User: What is the target, and where does the binder sit?

Expert: The target is the 4Fe-4S-binding domain of NfuA, an Fe-S cluster biogenesis protein from Sporomusaceae. The binder, a nanobody, sits across a helical stretch and neighbouring strands that mix charged and hydrophobic residues. Every structure and outcome here is a computed prediction, not a laboratory measurement.

User: Here is the target sequence: MSENALEDKLKQVMDEKVRPLLAAHQGDIQVVDVKAGIVTVRLTGACATCPGSRSTVADIVETQIKEALPEIKKVVLVEQSVSSELIAEALRLLRHER

And the starting nanobody: DVQLVESGGGLVQAGGSLRVSCAASGRLFSFLDMGWFRQAPGKEREFVAAIASFRDTTYYADSVKGRFTISRDSAKNTVYLQMNSLKPEDTAVYYCAAALGGLGRPLSDEGEYDYWGQGTQVTVSS

Computed backbone of the complex, before any changes:
């Protein structure tokens, strides 16, 4: 399957199964990279601020993606700069709340 | 890295139509939130339209609703802005903008976009 076709199929899975699931819990997910059968993701919203549930969410996301796209070997969660991004996000929200 | 190149601008008479295009280079096109902004001389840049990565949901400024249509062609890595019923007030440089989706922020806010094109001039004569 070409890279464009795989990306289109992955987008469909994210839109139809993964993102609605996370949105029900006030969370979302960012696809950071798709390379060599590995999907790299970052959890955002409520999912990003609850470290104890991140690995469980990542496992659920991987299950949904692999069921639909057998070509996907693994889903990897990006954890770098989480504290910095969380602080910046929190400060921005406080600036917008009056 | 994403690079954006706008094209299709030009001179058109009021009441006419024009389609501007934004070709995106780089990977993960289908996962980009993309938008169009415009800036007339002496004015601040303003939001025109956006298309979200999530389900390709579209958003429009009130001033263009019903006249402009944003769309995406993932096979060509291109976003289009179809502009109908053009008015002299639509004269501006039109900029394409993009950011990786999934942050849940207002797409009408130009500060939420990481990548910008060079702009294409649209001129609507009366």
């Amino acid at each position: 399957m070409s890279e464009n076709a795989l990306e289109d199929k992955l987008k469909q899975v994210m839109d139809e199964k993964v993102r609605p699931l996370l949105a029900a819990h006030q969370g979302d997910i960012q696809v950071v990279d798709v390379k060599a059968g590995i999907v790299t993701v970052r959890l955002t919203g409520a999912c990003a601020t609850c470290p104890g549930s991140r690995s469980t969410v990542a496992d659920i996301v991987e299950t949904q993606i692999k069921e639909a796209l057998p070509e996907i070997k693994k889903v990897v969660l990006v954890e770098q700069s989480v504290s910095s991004e969380l602080i910046a996000e929190a400060l921005r929200l406080l600036r917008h709340e009056r | 890295d994403v690079q954006l190149v706008e094209s299709g601008g030009g001179l058109v008479q009021a009441g006419g139509s024009l389609r501007v295009s934004c070709a995106a280079s780089g990977r993960l096109f289908s996962f980009l939130d993309m938008g169009w902004f415009r800036q007339a001389p002496g004015k601040e840049r303003e939001f025109v339209a956006a298309i979200a990565s999530f389900r390709d949901t579209t958003y429009y400024a009130d001033s263009v609703k019903g006249r402009f249509t944003i769309s995406r062609d993932s096979a060509k890595n291109t976003v289009y802005l179809q502009m109908n019923s053009l008015k002299p007030e639509d004269t501006a440089v039109y900029y394409c903008a993009a950011a990786l989706g999934g942050l849940g922020r207002p797409l009408s806010d130009e500060g939420e976009y990481d990548y910008w094109g060079q702009g294409t001039q649209v001129t609507v004569s009366s």

How do they meet?

Expert: With residues numbered sequentially along each chain, not by an antibody scheme, CDR1 bridges helix and strand. Its Arg27 pairs with target Asp33, and its Phe31 rests against target Leu10, Lys11 and Val31. CDR2 follows the helix, while CDR3 reaches the strands.

User: Binder Asp56, in CDR2, forms a salt bridge with target Lys11. Is Asp56 to His likely to gain or lose affinity?

Expert: It is predicted to lose affinity. His56 only grazes Lys11, and neighbouring binder Arg55 loses its hydrogen bonds and packing with target Asp15, which may be the greater cost.

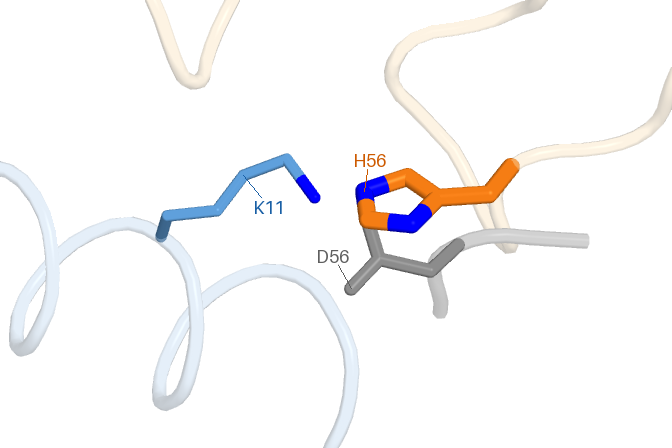
Asp56 to His beside target Lys11, with the old side chain gray, the new one orange and target residues blue. Throughout, dashed lines are the polar contacts of just the one model drawn; the text follows the consensus of the predictions, so the two can differ.

User: Ser53 in CDR2 hydrogen-bonds to target Arg19 and, through its backbone, Lys11. Should Ser53 to Arg be considered a gain-of-binding mutation?

Expert: No, predicted binding drops sharply, and the nanobody cannot be placed reliably. A long, positive side chain probably fits poorly beside those positive target residues.

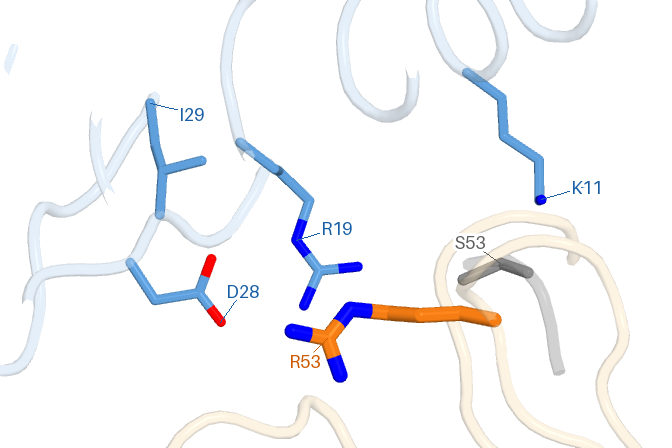
Ser53 to Arg, with target Lys11, Arg19, Asp28 and Ile29.

User: Does binding rise after Asp56 to Asn, again replacing the partner of target Lys11?

Expert: No, modelled binding stays about flat, so Asp56 remains. Asn56 hardly reaches Lys11, suggesting that the salt bridge itself is dispensable.

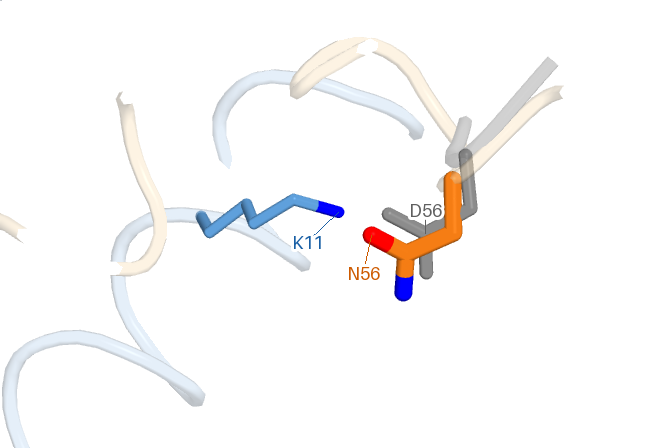
Asp56 to Asn beside target Lys11.

User: In CDR3, the Gly101 backbone hydrogen-bonds to target Gln30, while Leu103 brushes target Gln30 and Thr44. Assess a candidate combining Gly101 to Tyr and Leu103 to Asn.

Expert: A large loss of affinity is predicted. Tyr101 makes backbone hydrogen bonds to target Gln30 and Arg42 and lies against Val32, Arg42 and Ser84. However, Asn103 has no stable contact, and binder Leu100 loses its backbone bond to Gln30. The loop may be distorted, but neither mutation can be blamed alone.

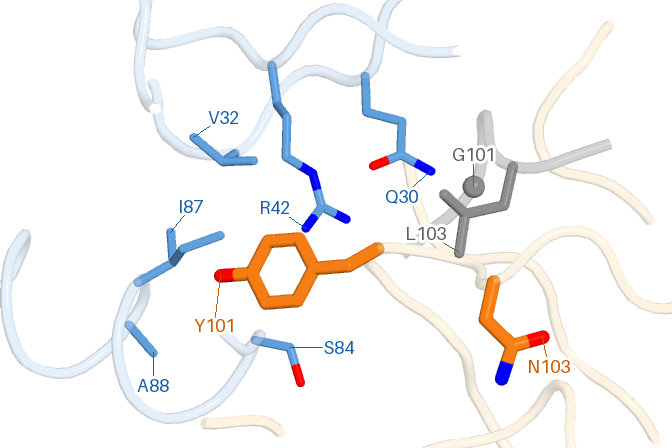
Gly101 to Tyr and Leu103 to Asn, with the old binder overlaid on the new pose near target Gln30, Val32, Arg42 and Ser84.

User: Back at the serine that bonds to target Lys11 and Arg19, does Ser53 to Trp count as a gain?

Expert: No, computed binding is far weaker, with no trustworthy docking arrangement. Since neutral tryptophan fails as arginine does, bulk is the likely shared problem.

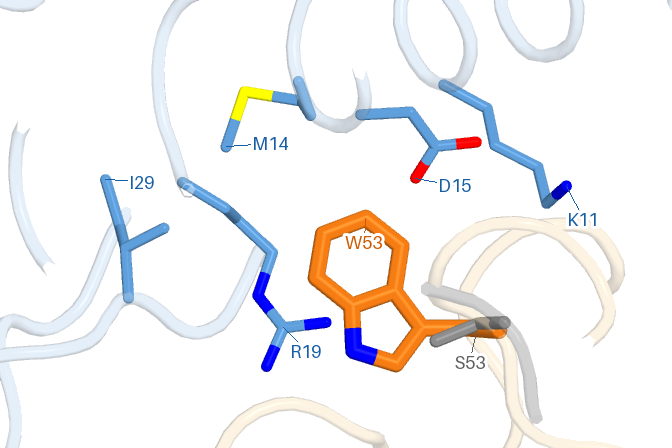
Ser53 to Trp, with target Lys11, Met14, Asp15 and Arg19.

User: Leu32 in CDR1 has no lasting target contact. Determine whether binding rises after Leu32 to Met.

Expert: It stays level in the prediction, and the mutation is not kept. Methionine makes no lasting contact either, consistent with a mild hydrophobic swap.

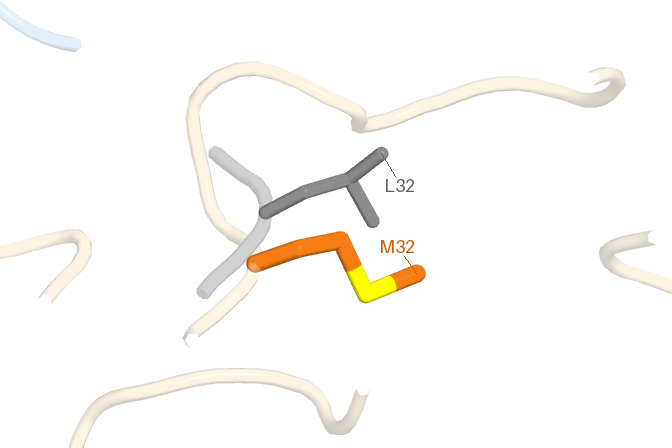
Leu32 to Met, with no target residue near enough to draw.

User: Would Asp56 to Ser, at the salt bridge to target Lys11, gain or lose affinity?

Expert: It is expected to lose affinity. Ser56 does not engage the target, and binder Arg55 loses its packing on target Asp15 and its bond to that residue's backbone. Histidine and serine both disturb Arg55 whereas asparagine does not, which plausibly explains their different outcomes.

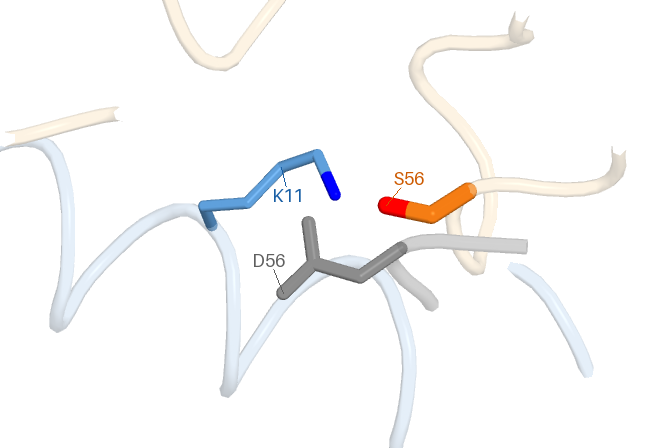
Asp56 to Ser beside target Lys11.

User: Leu28 in CDR1 rests against target Val32, Asp33 and Val34. Is Leu28 to Tyr a gain-of-binding mutation?

Expert: No, it loses predicted binding. Tyr28 lies against Asp33 and Val34 and hydrogen-bonds to both, while binder Phe29 and Ser30 gain bonds to target Glu7. Contact with Val32 disappears, and the new polar bonds may not repay the cost of displacing water.

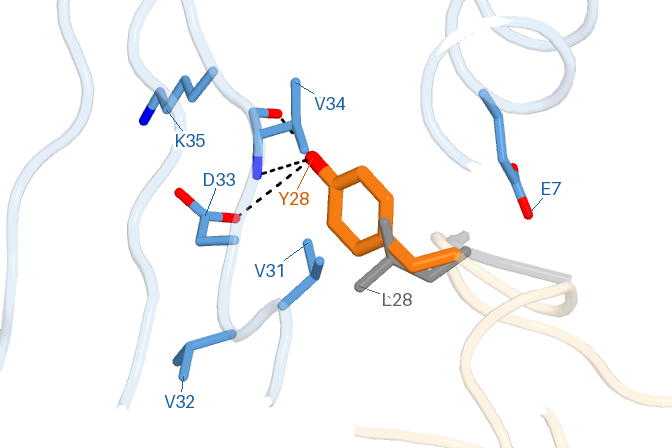
Leu28 to Tyr, with target Glu7, Val32, Asp33 and Val34.

User: Arg55 in CDR2 packs against target Asp15 and hydrogen-bonds with it. Does binding rise after Arg55 to Asp?

Expert: No, modelled binding falls. Asp55 keeps its own backbone bond and forms a salt bridge with target Arg19, while binder Phe54 gains contact with target Met14. But the other Asp15 contacts vanish, and placing an acid near that acid is probably unfavorable.

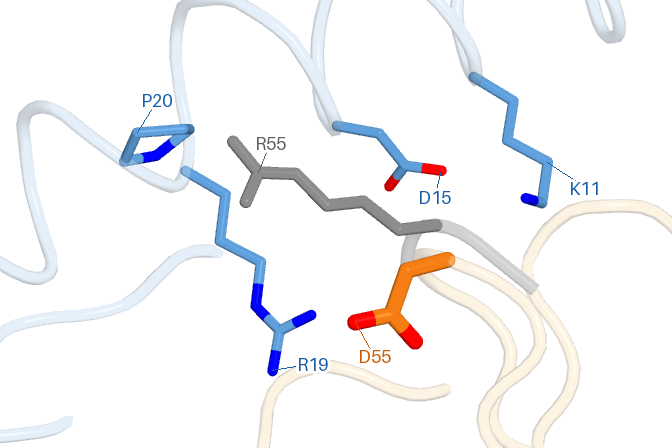
Arg55 to Asp, with target Lys11, Asp15, Arg19 and Pro20.

User: The backbone of Gly102 in CDR3 hydrogen-bonds to target Thr44. Assess whether Gly102 to Asp gains or loses affinity.

Expert: It is predicted to gain, and this candidate becomes the running best. The contacts do not explain why: Asp102 sits near the like-charged target Asp28, the Thr44 bond is gone, and binder Leu100 loses its backbone bond to target Gln30.

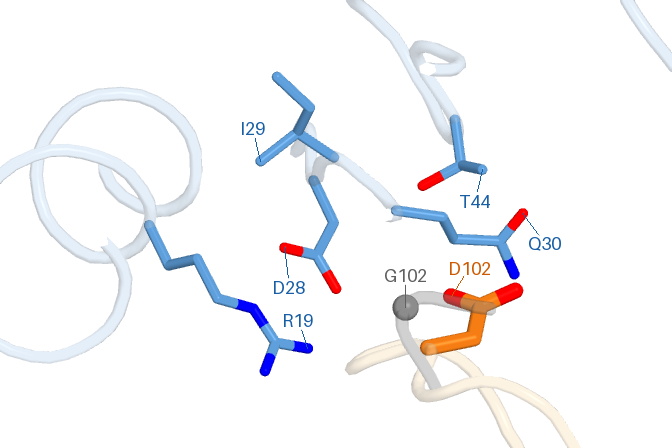
Gly102 to Asp, with target Arg19, Asp28, Gln30 and Thr44.

User: Binder Leu103 now leans on target Asp28 and bonds to it through the backbone. Should Leu103 to Gln be considered a gain?

Expert: No, computed binding weakens. Gln103 keeps those contacts and adds a hydrogen bond to Asp28, so leucine's nonpolar surface may be worth more than the extra bond.

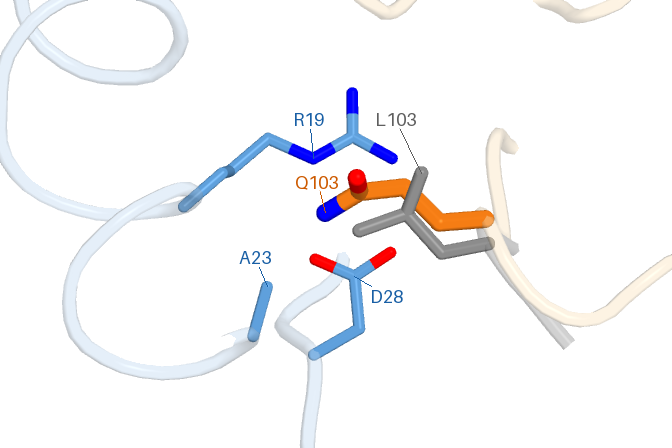
Leu103 to Gln, with target Arg19, Ala23 and Asp28.

User: Binder Asp102 lies close to target Asp28. Determine whether binding rises after Asp102 to Thr.

Expert: It is predicted to fall. Thr102 only skims target Arg19, Asp28, Gln30 and Thr44. Binder Ser30 and Asp56 regain their starting bonds to target Asp8 and Lys11, respectively, but binder Phe54 leaves target Pro20. That lost packing may contribute, though the preference for aspartate remains unclear.

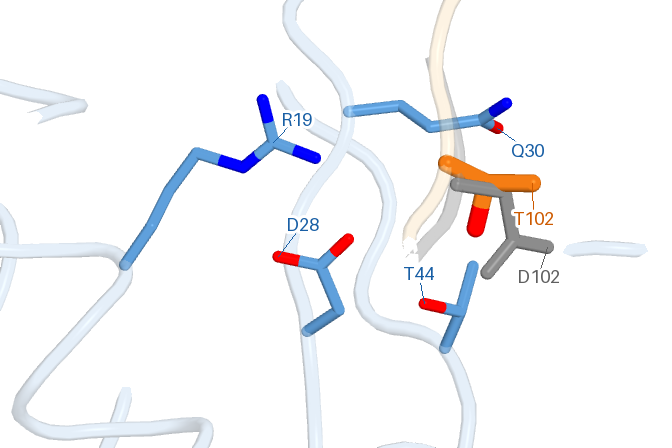
Asp102 to Thr, with target Arg19, Asp28, Gln30 and Thr44.

User: In the running best, Ser30 in CDR1 touches target Lys11, and Tyr113 in CDR3 has no stable contact. Are Ser30 to Arg and Tyr113 to Trp together likely to gain or lose affinity?

Expert: They are expected to gain affinity, and both are carried forward. Arg30 lies along target Glu7, Asp8 and Lys11, forming salt bridges with the acids, while Trp113 remains unengaged. Charge pairing is the plausible reason, but neither mutation is tested alone.

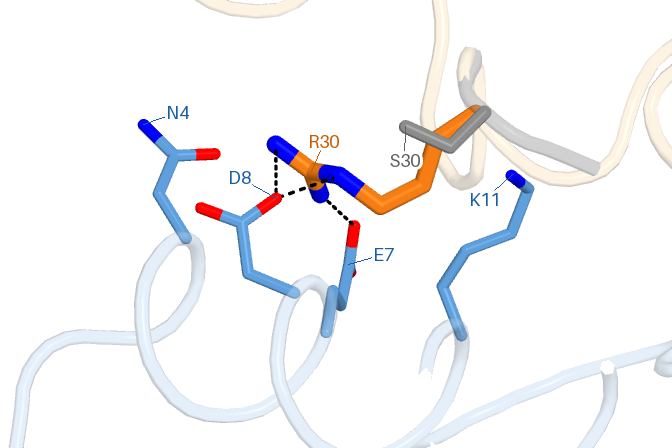
Ser30 to Arg, with target Asn4, Glu7, Asp8 and Lys11.

User: Ala99 in CDR3 makes no persistent target contact. Is Ala99 to Val a gain-of-binding mutation?

Expert: No, it brings a large predicted loss. Val99 also lacks such contact, but the nanobody shifts, and target Asp33 loses its salt bridge with binder Arg27 and its packing with Leu28. The branched side chain may crowd the base of CDR3.

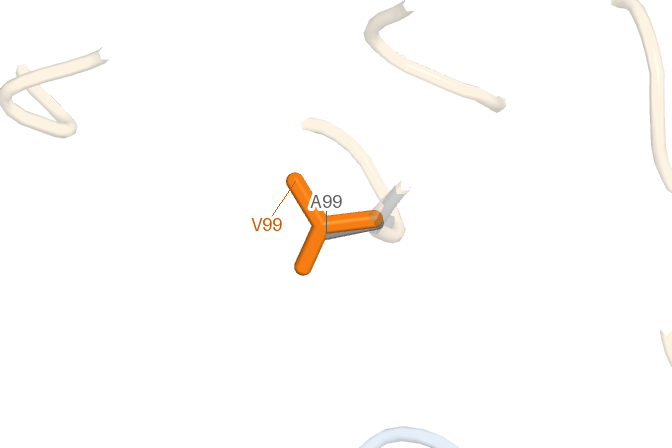
Ala99 to Val, with the old binder overlaid on the new pose and no target residue close enough to show.

User: Phe54 in CDR2 covers target Asp15, Arg19 and Pro20. Does binding rise after Phe54 to Tyr?

Expert: No, modelled binding holds steady, so Phe54 stays. Tyrosine covers the same residues, suggesting that the ring does the work and the hydroxyl adds little.

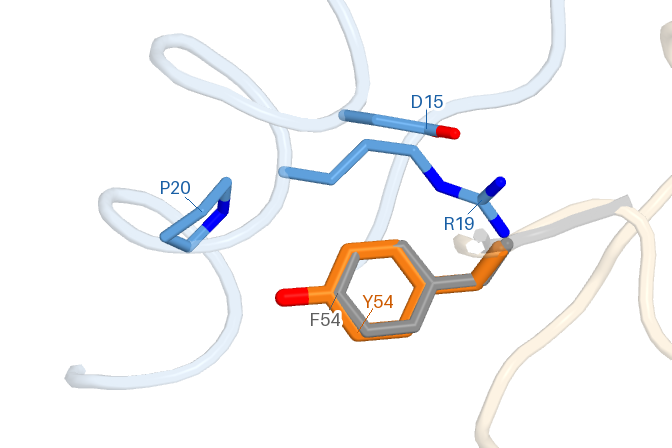
Phe54 to Tyr, with target Asp15, Arg19 and Pro20.

User: Binder Leu32 still has no lasting target contact. Assess the affinity of a candidate with Leu32 to Tyr.

Expert: A gain is predicted, making this the running best. Tyr32 has no lasting contact either, but target Val32 now packs against binder Leu100 instead of Leu28. The ring may act indirectly by adjusting how the loops sit.

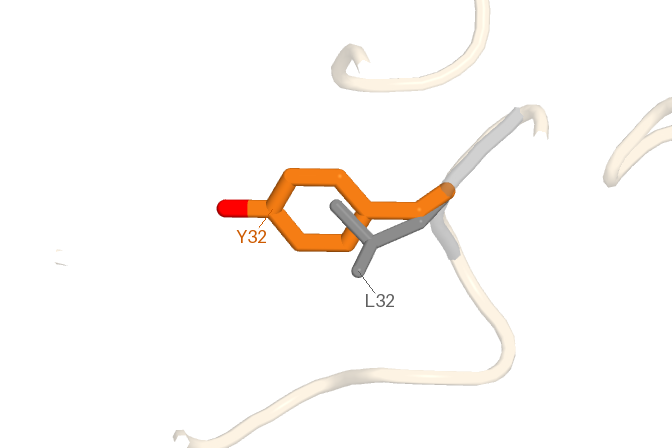
Leu32 to Tyr, with no target residue within drawing distance.

User: Binder Gly101 retains its backbone bond to target Gln30. Should Gly101 to Thr count as a gain?

Expert: No, its predicted effect is neutral, and glycine stays. Thr101 keeps that bond, and it packs against and hydrogen-bonds to target Arg19. Binder Leu28 and Arg30 also gain contacts with target Glu7 and Asn4, respectively. However, binder Ser53 loses its Arg19 bond, so the changes may cancel.

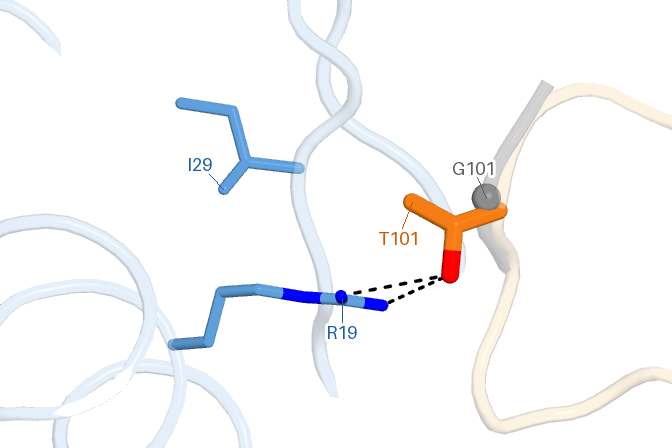
Gly101 to Thr, with target Arg19 and Ile29.

User: Which design is best overall?

Expert: The one carrying Ser30 to Arg, Leu32 to Tyr, Gly102 to Asp and Tyr113 to Trp. It is predicted to bind far better than the start, with a confidently modelled interface.

Its sequence is: DVQLVESGGGLVQAGGSLRVSCAASGRLFRFYDMGWFRQAPGKEREFVAAIASFRDTTYYADSVKGRFTISRDSAKNTVYLQMNSLKPEDTAVYYCAAALGDLGRPLSDEGEWDYWGQGTQVTVSS

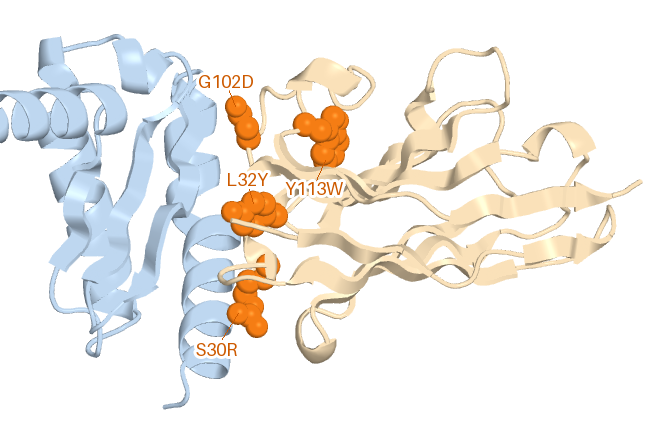
The whole final complex, with the target pale blue, the binder pale orange and side chains that differ from the start as orange spheres.

User: What does this target want from a binder?

Expert: In CDR1, the predictions favor positive side chains facing the target's acids: Arg27 at target Asp33, and Arg30, introduced alongside Trp113, at target Glu7 and Asp8. Hydrophobic binder residues Leu28 and Phe31 supply packing, and Tyr32 seems to help indirectly.

In CDR2, they favor a small polar residue at 53, an aromatic ring at 54, and Arg55 against target Asp15. Binder position 56 accepts Asp or Asn, and its salt bridge is absent from the final interface.

In CDR3, they favor Leu100 against target Gln30 and Val32, a backbone bond from Gly or Thr at 101, Asp at 102, and Leu103 against target Asp28.

They argue against bulk at binder positions 53 and 99, disturbing Arg55, and trading Leu28 or Leu103 for more polar residues just to add hydrogen bonds.